Substitutions in a minibinder for a CpXC domain-containing protein

The target is a CpXC domain-containing protein from Euryarchaeota.

Target sequence: MKIKKSIDELKKIKFNVKCPNCGQKIKFKEEIDLEAAFDVPNSVLEKFDSTLFQCECGNEFFGAETEESELIDDLIEVFNELKEEGRVSYENRIFSLDIGVFDGLKYLKRLKDIGDKYDRGDIFE

Starting binder sequence: ELVTIRAVVRDDGGRPRVSIEVESDDLEVAMVGMIVALASLMVEYLLATGDTSGPYGFTRRDLLRMRRDVRRWQRVFRRLVARRERARQ

Predicted complex (target, then binder):
Amino acid sequence: MKIKKSIDELKKIKFNVKCPNCGQKIKFKEEIDLEAAFDVPNSVLEKFDSTLFQCECGNEFFGAETEESELIDDLIEVFNELKEEGRVSYENRIFSLDIGVFDGLKYLKRLKDIGDKYDRGDIFE
Amino acid sequence: ELVTIRAVVRDDGGRPRVSIEVESDDLEVAMVGMIVALASLMVEYLLATGDTSGPYGFTRRDLLRMRRDVRRWQRVFRRLVARRERARQ
């Protein structure tokens, strides 16, 4: 059986944002051009920061006011360094990474420090 | 299907390198898969070889702690993929 994937799903970014008032998880969903997101990753942060979230508890807030904005910014910084060093690429729907093991430890440590900073070992849940 | 990951540790002129290719139309699956594959291979390679000669001076205890975190990330990734496959039907 063939699984059919919609064009809209191919362009979506999805993750959970916690309401600063009650802690309820709210999904951030945005249509995104994958090639554009790879080329200008900060555009993802800009879209998130300018999004108005409305929680069932009555609170309203912009993405810029959340811990997730800082988390996204820190992750983009790591990605941009890898991109500038020529260690990641995106072609024909394939994301590629090539890195020396010891250079990779630098980035693994940074990713762990980011996770510890935001207590987000489950950031994609 | 939803995601294909090819990942190897290879020798390049006496230096070990990690090479990862992720094919997916789902950006979140691709990015999380890339991070998890990278972390998994590097930590397991370093634990298996006992090589602490790199510039960052990781101890075996550091690597075991990192492996625990990577295993948590692997569980998160597997759940993400399962949810996205269910959504595709």

All structures and binding outcomes here are computed predictions, not measurements.

Trial 1 makes the substitution P16->Y in the starting binder, our initial parent sequence. P16, on the binder's second strand, rests against target V101 and shares a backbone hydrogen bond with it. The result is a large predicted loss, with no reliable placement of the binder. Proline's compact, rigid ring may be what this spot needs.

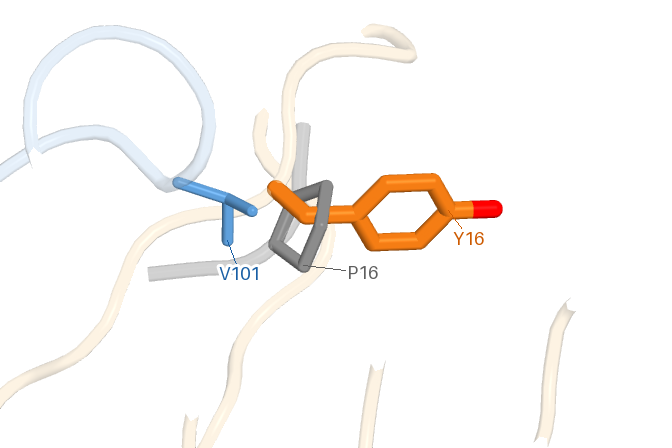
P16->Y beside target V101, with the old side chain gray, the new one orange and the target blue. The close-ups each come from a single predicted structure, whose polar contacts are dashed; a bond that most other predictions lack is treated as absent in the text.

Trial 2 combines R10->K + E23->Y + R84->W. On the binder's strands, R10 forms a salt bridge with target D98 and E23 lies against target I94, while R84, on its second helix, sits by the like-charged target K14. A large predicted loss follows. The docking becomes uncertain, and no single substitution can be blamed.

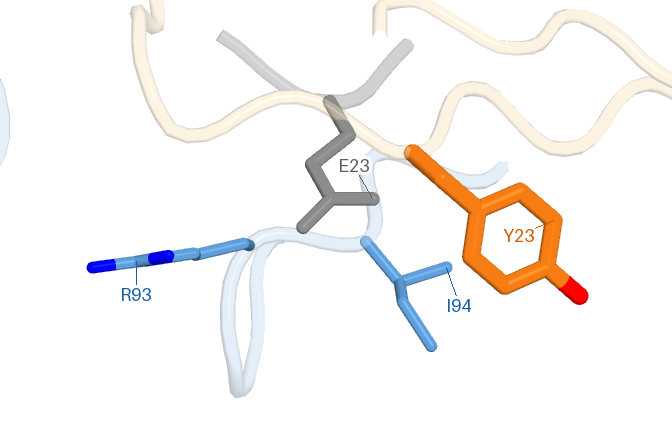
E23->Y with target R93 and I94.

Trial 3 is L80->I, at a second-helix leucine that only grazes target F124. It gives a predicted loss. Isoleucine makes the same faint contact, and binder D69 loses its salt bridge to target K112. Beta-branched side chains suit helices less well, which may contribute.

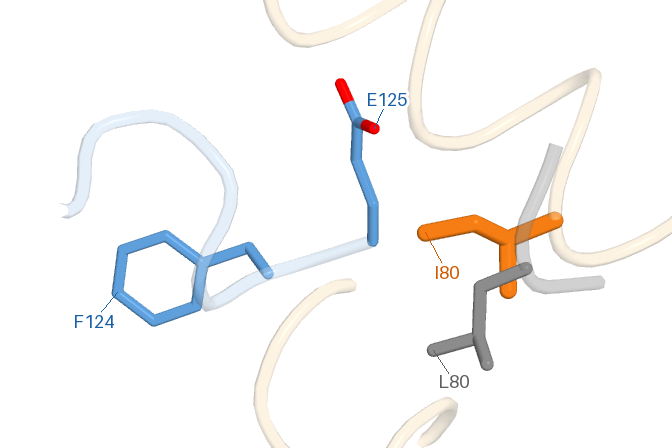
L80->I near target F124 and E125.

Trial 4 tests V32->K + Y45->L + R79->Y. On the first helix, V32 touches target F124 and Y45 touches target V101; on the second, R79 pairs with target E125. Together they bring a predicted loss. K32 hydrogen-bonds to the target backbone at E125, but L45 hardly reaches target V101 and Y79 finds no lasting partner. The new bond may not repay what is given up.

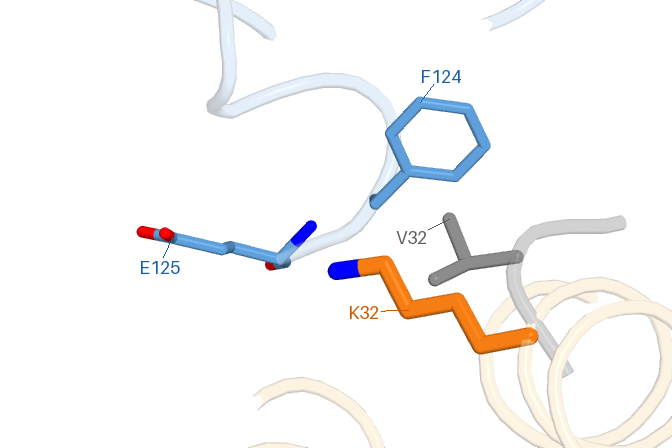
V32->K with target F124 and E125.

In trial 5, D25->N alters a loop aspartate that forms a salt bridge with target R93. This comes out as a predicted loss. N25 merely brushes target E9 and L10, and the bridge from binder R79 to target E125 also goes. Asparagine keeps the size but drops the charge, so the charge probably matters.

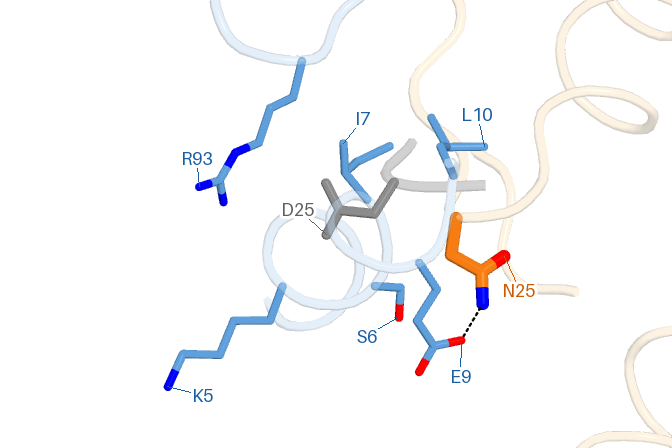
D25->N with target R93, E9, L10 and nearby residues.

Trial 6 makes Y56->V, where a loop tyrosine leans on target F102 and K106. The outcome is a predicted gain, and this becomes the parent sequence. V56 has no consistent target contact, and binder R17 adds a hydrogen bond to the target backbone at D98. Binder D69 and R79 lose their salt bridges, so the contacts do not readily explain the gain.

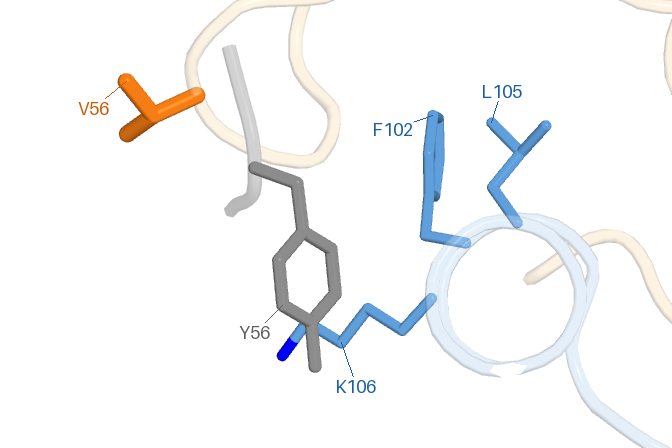
Y56->V with target F102, L105 and K106.

Trial 7 changes the same loop with S53->P, at a serine just within reach of target F102. Predicted binding is about unchanged, so the parent sequence stays. P53 settles against target F102 and L105 while binder P55 lets go of F102, perhaps an even trade.

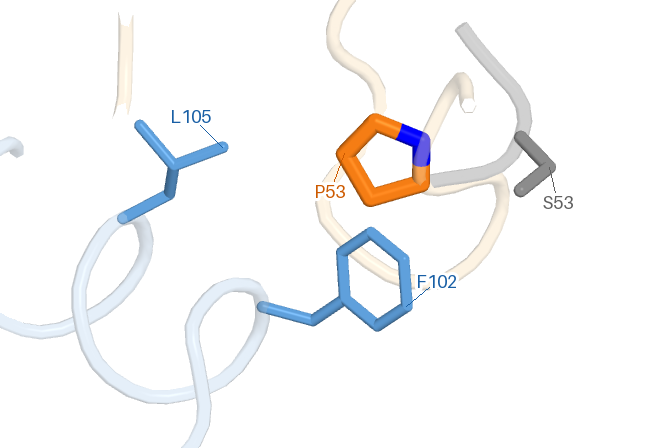
S53->P with target F102 and L105.

Trial 8 joins V18->A + D26->L + M42->W. V18 shares a backbone hydrogen bond with target I99, loop residue D26 has no regular partner, and first-helix M42 lies across target V101, G104, L105 and L108. The predicted loss is large. A18 keeps its bond, L26 meets target E9, and W42 hydrogen-bonds to the target backbone at V101 but leaves G104. A bulky tryptophan or a cavity left by alanine could be responsible.

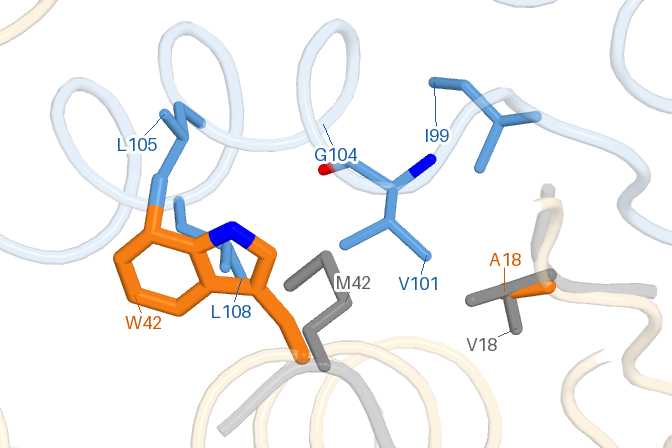
M42->W + V18->A with target I99, V101, G104, L105 and L108.

Trial 9 is M34->Y. This first-helix methionine lies on the target strand at F95, S96 and L97. Replacing it causes a large predicted loss, and the complex has no dependable arrangement. A flexible, nonpolar chain probably fits where a stiff ring with a hydroxyl cannot.

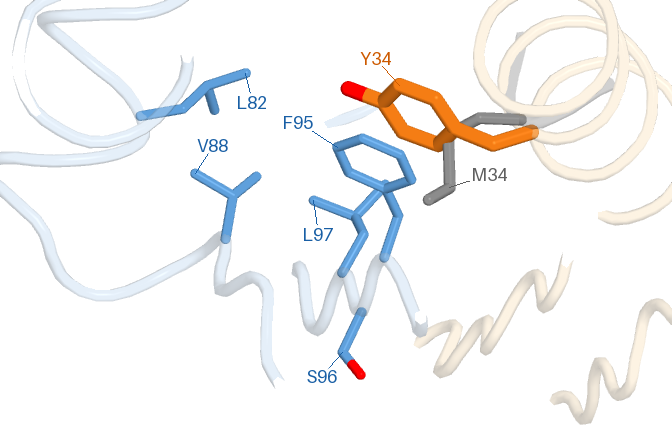
M34->Y with target L82, V88, F95, S96 and L97.

Trial 10 tries L46->F, at a first-helix leucine touching target V101, F102 and L105. The prediction hardly moves, and the substitution is not kept. F46 meets the same residues, suggesting room for either hydrophobic side chain.

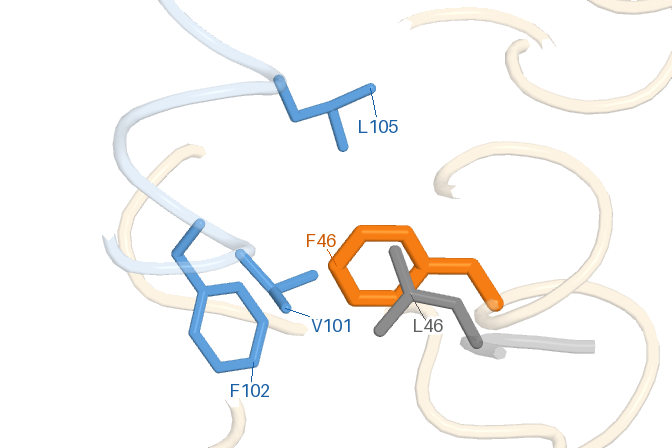
L46->F with target V101, F102 and L105.

Trial 11 combines P16->I + E21->I + M34->V. P16 contacts target V101, strand residue E21 contacts target I94, and M34 covers target F95 through L97. A large predicted loss results, with the binder's position unresolved. Positions 16 and 34 have each proved sensitive alone, but this trial cannot apportion the damage.

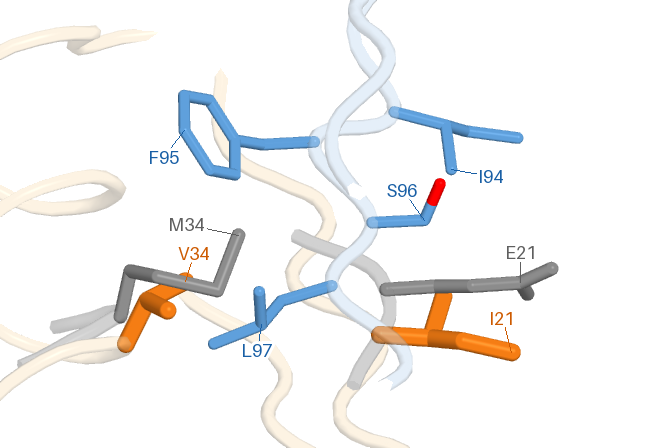
M34->V + E21->I with target I94, F95, S96 and L97.

Trial 12 makes P16->L by itself, at the proline next to target V101. It produces a large predicted loss and no trustworthy docking. Tyrosine and leucine have now both done this alone, so hydrophobicity seems insufficient: proline probably holds the strand in a shape that pairs with the target.

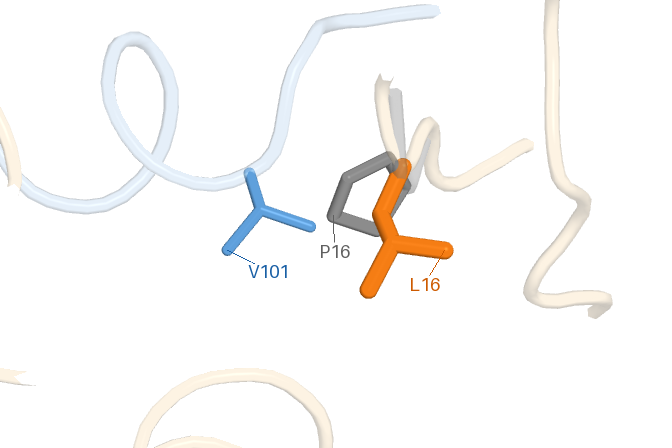
P16->L beside target V101.

Trial 13 is I20->N, at a second-strand isoleucine whose backbone hydrogen-bonds to target L97. The change is a predicted loss. N20 keeps that bond, which points to the side chain: a polar amide likely suits these nonpolar surroundings less well, and asparagine is a poorer strand former.

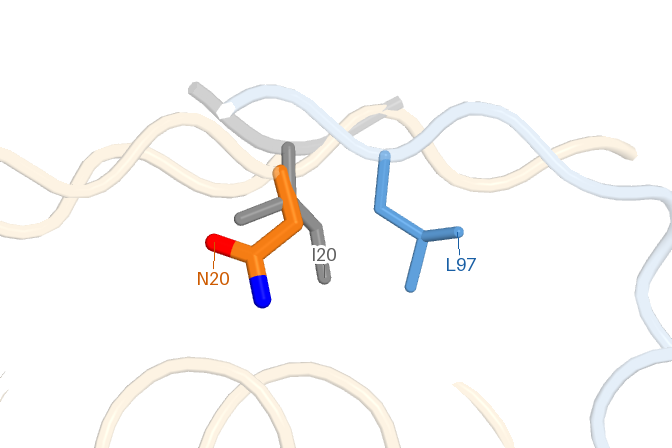
I20->N beside target L97.

Trial 14 makes L38->F, at a first-helix leucine that touches target L97. Here there is a large predicted gain, and the variant becomes the parent sequence. The binder shifts, and F38 keeps target L97 while reaching G104, Y107, L108 and L111. The ring appears to fill a hydrophobic pocket between the target's strand and helix that leucine left partly empty.

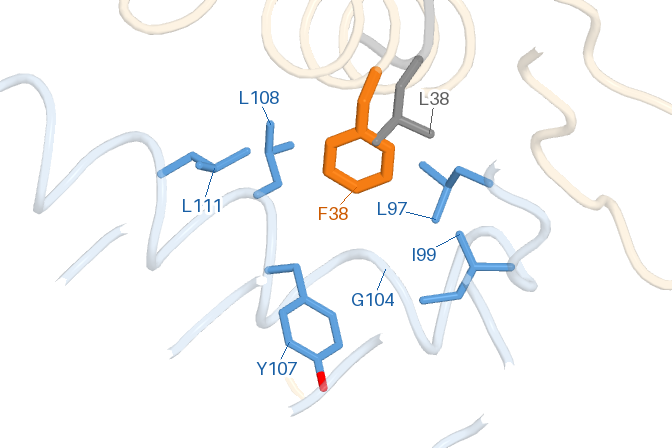
L38->F among target L97, I99, G104, Y107, L108 and L111.

Trial 15 tests E1->D + E23->D + L80->F. In the parent sequence, E1 contacts target K4 and K5, E23 touches target I94, and L80 touches target F124. The set gives a large predicted loss. D23 adds a salt bridge to target R93, but the binder moves and both D1 and F80 disengage. Their separate effects are unknown.

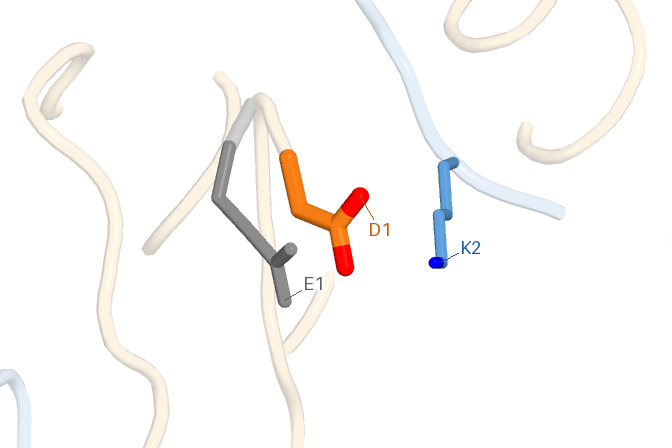
E1->D near target K2, with the old binder overlaid on the new pose.

Trial 16 brings together L27->M + R83->W + R84->Y. First-helix L27 touches target I13, I32, L34 and A37, while R83 and R84 hydrogen-bond to the target backbone at E125 and K14, respectively. Predicted binding stays about level, and the parent sequence stands. In a shifted pose, M27 meets target F95, W83 meets target F15, F28, K47 and F48, and Y84 meets target V44 and K47. The new packing may simply offset the old.

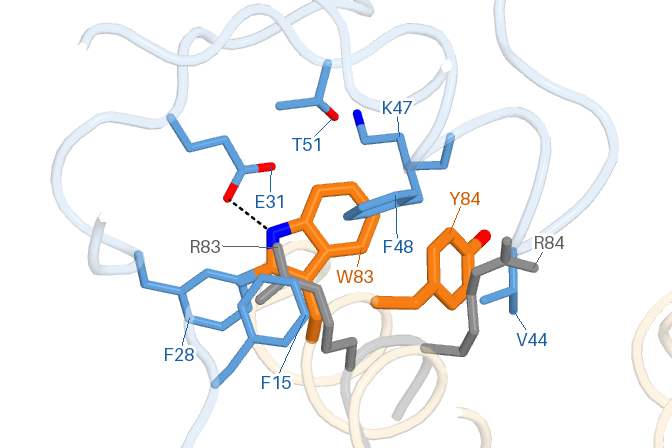
R83->W + R84->Y with target F15, F28, V44, K47, F48 and neighbors, the old binder overlaid on the new pose.

Trial 17 adds a hydroxyl with F38->Y, on the ring that sits among target L97, G104, Y107, L108 and L111. That means a large predicted loss. Y38 hydrogen-bonds to the target backbone at V101, G104 and L105, but leaves L97, Y107 and L111. Satisfying the hydroxyl probably draws the ring out of its pocket.

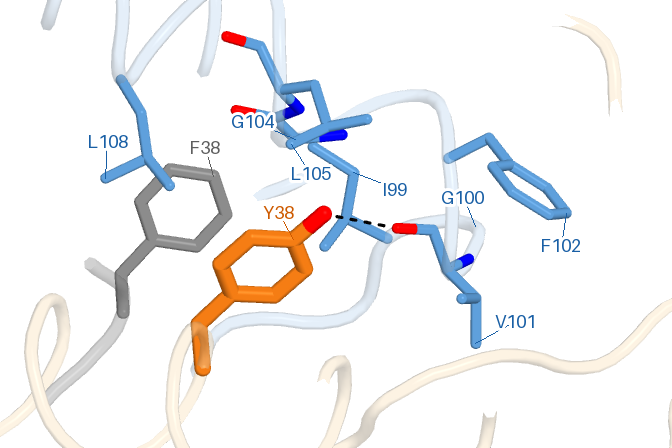
F38->Y with target I99, V101, G104, L105, L108 and neighbors.

Trial 18 is D26->A + G54->L + R88->T. All three barely reach the target: loop residues D26 and G54 are near target L10 and K12 and target F102, respectively, and second-helix R88 is near target S6. They yield a predicted gain and enter the parent sequence. None of the new residues holds a target contact, though the pose shifts and binder P55 meets target L105. The benefit may be indirect, and cannot be assigned to one substitution.

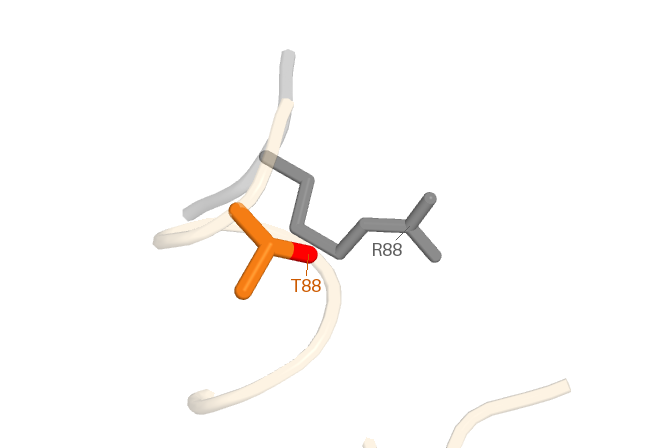
R88->T, with the old binder overlaid on the new pose and no target residue close enough to draw.

Trial 19 reverses a charge with E23->K, at the strand glutamate lying against target I94. There is no appreciable predicted change, and it is not carried forward. K23 only skims target R93, so this position seems not to depend on a negative charge.

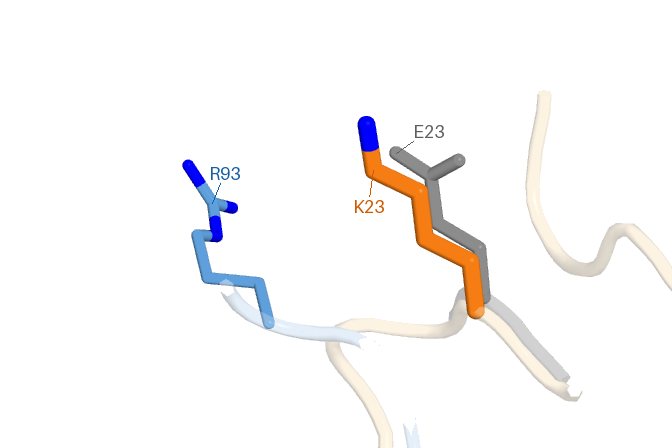
E23->K near target R93, with the old binder overlaid on the new pose.

The best design is the one from trial 18, carrying D26->A + L38->F + G54->L + Y56->V + R88->T. It shows a large predicted gain over the start, with a confidently modelled interface.

Final binder sequence: ELVTIRAVVRDDGGRPRVSIEVESDALEVAMVGMIVAFASLMVEYLLATGDTSLPVGFTRRDLLRMRRDVRRWQRVFRRLVARRERATQ

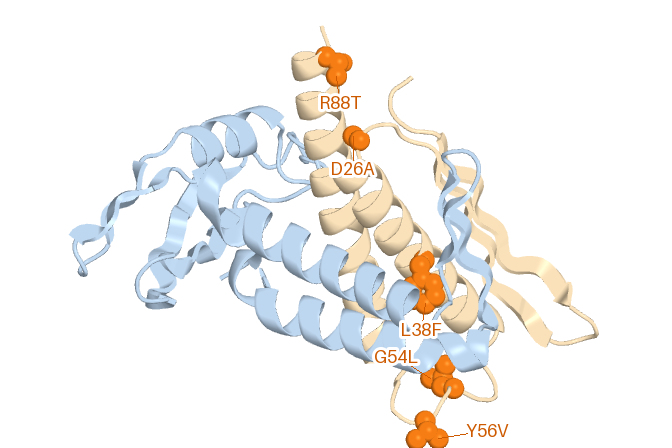
The final complex, with the target pale blue, the binder pale orange and side chains that differ from the start as orange spheres.

The predictions favor a binder that pairs a strand with the target's exposed strand edge. Binder P16, V18, I20 and V22 make backbone hydrogen bonds to target V101, I99, L97 and F95. Proline is preferred at 16, and a hydrophobic strand former at 20. Salt bridges flank this pairing, from binder R10 and R17 to target D98 and from binder D25 to target R93, where the negative charge appears worth keeping.

They also favor nonpolar side chains along the binder's first helix. Phenylalanine at 38, between target L97 and the helix bearing Y107 and L111, gives the clearest predicted gain. Flexible M34 covers target F95 through L97, and M42 covers target V101 through L108. In the final model, binder M31, I35, M66 and W73 extend this packing across the target's helices, although none was varied.

The changes to avoid, by these predictions, are replacing binder P16, putting tyrosine at 34 or 38, and putting asparagine at 20 or 25. Position 23 accepts lysine, 46 phenylalanine and 53 proline, and 56 does better with valine than tyrosine. Extra hydrogen bonds offer no assurance of a predicted gain when they cost the hydrophobic fit.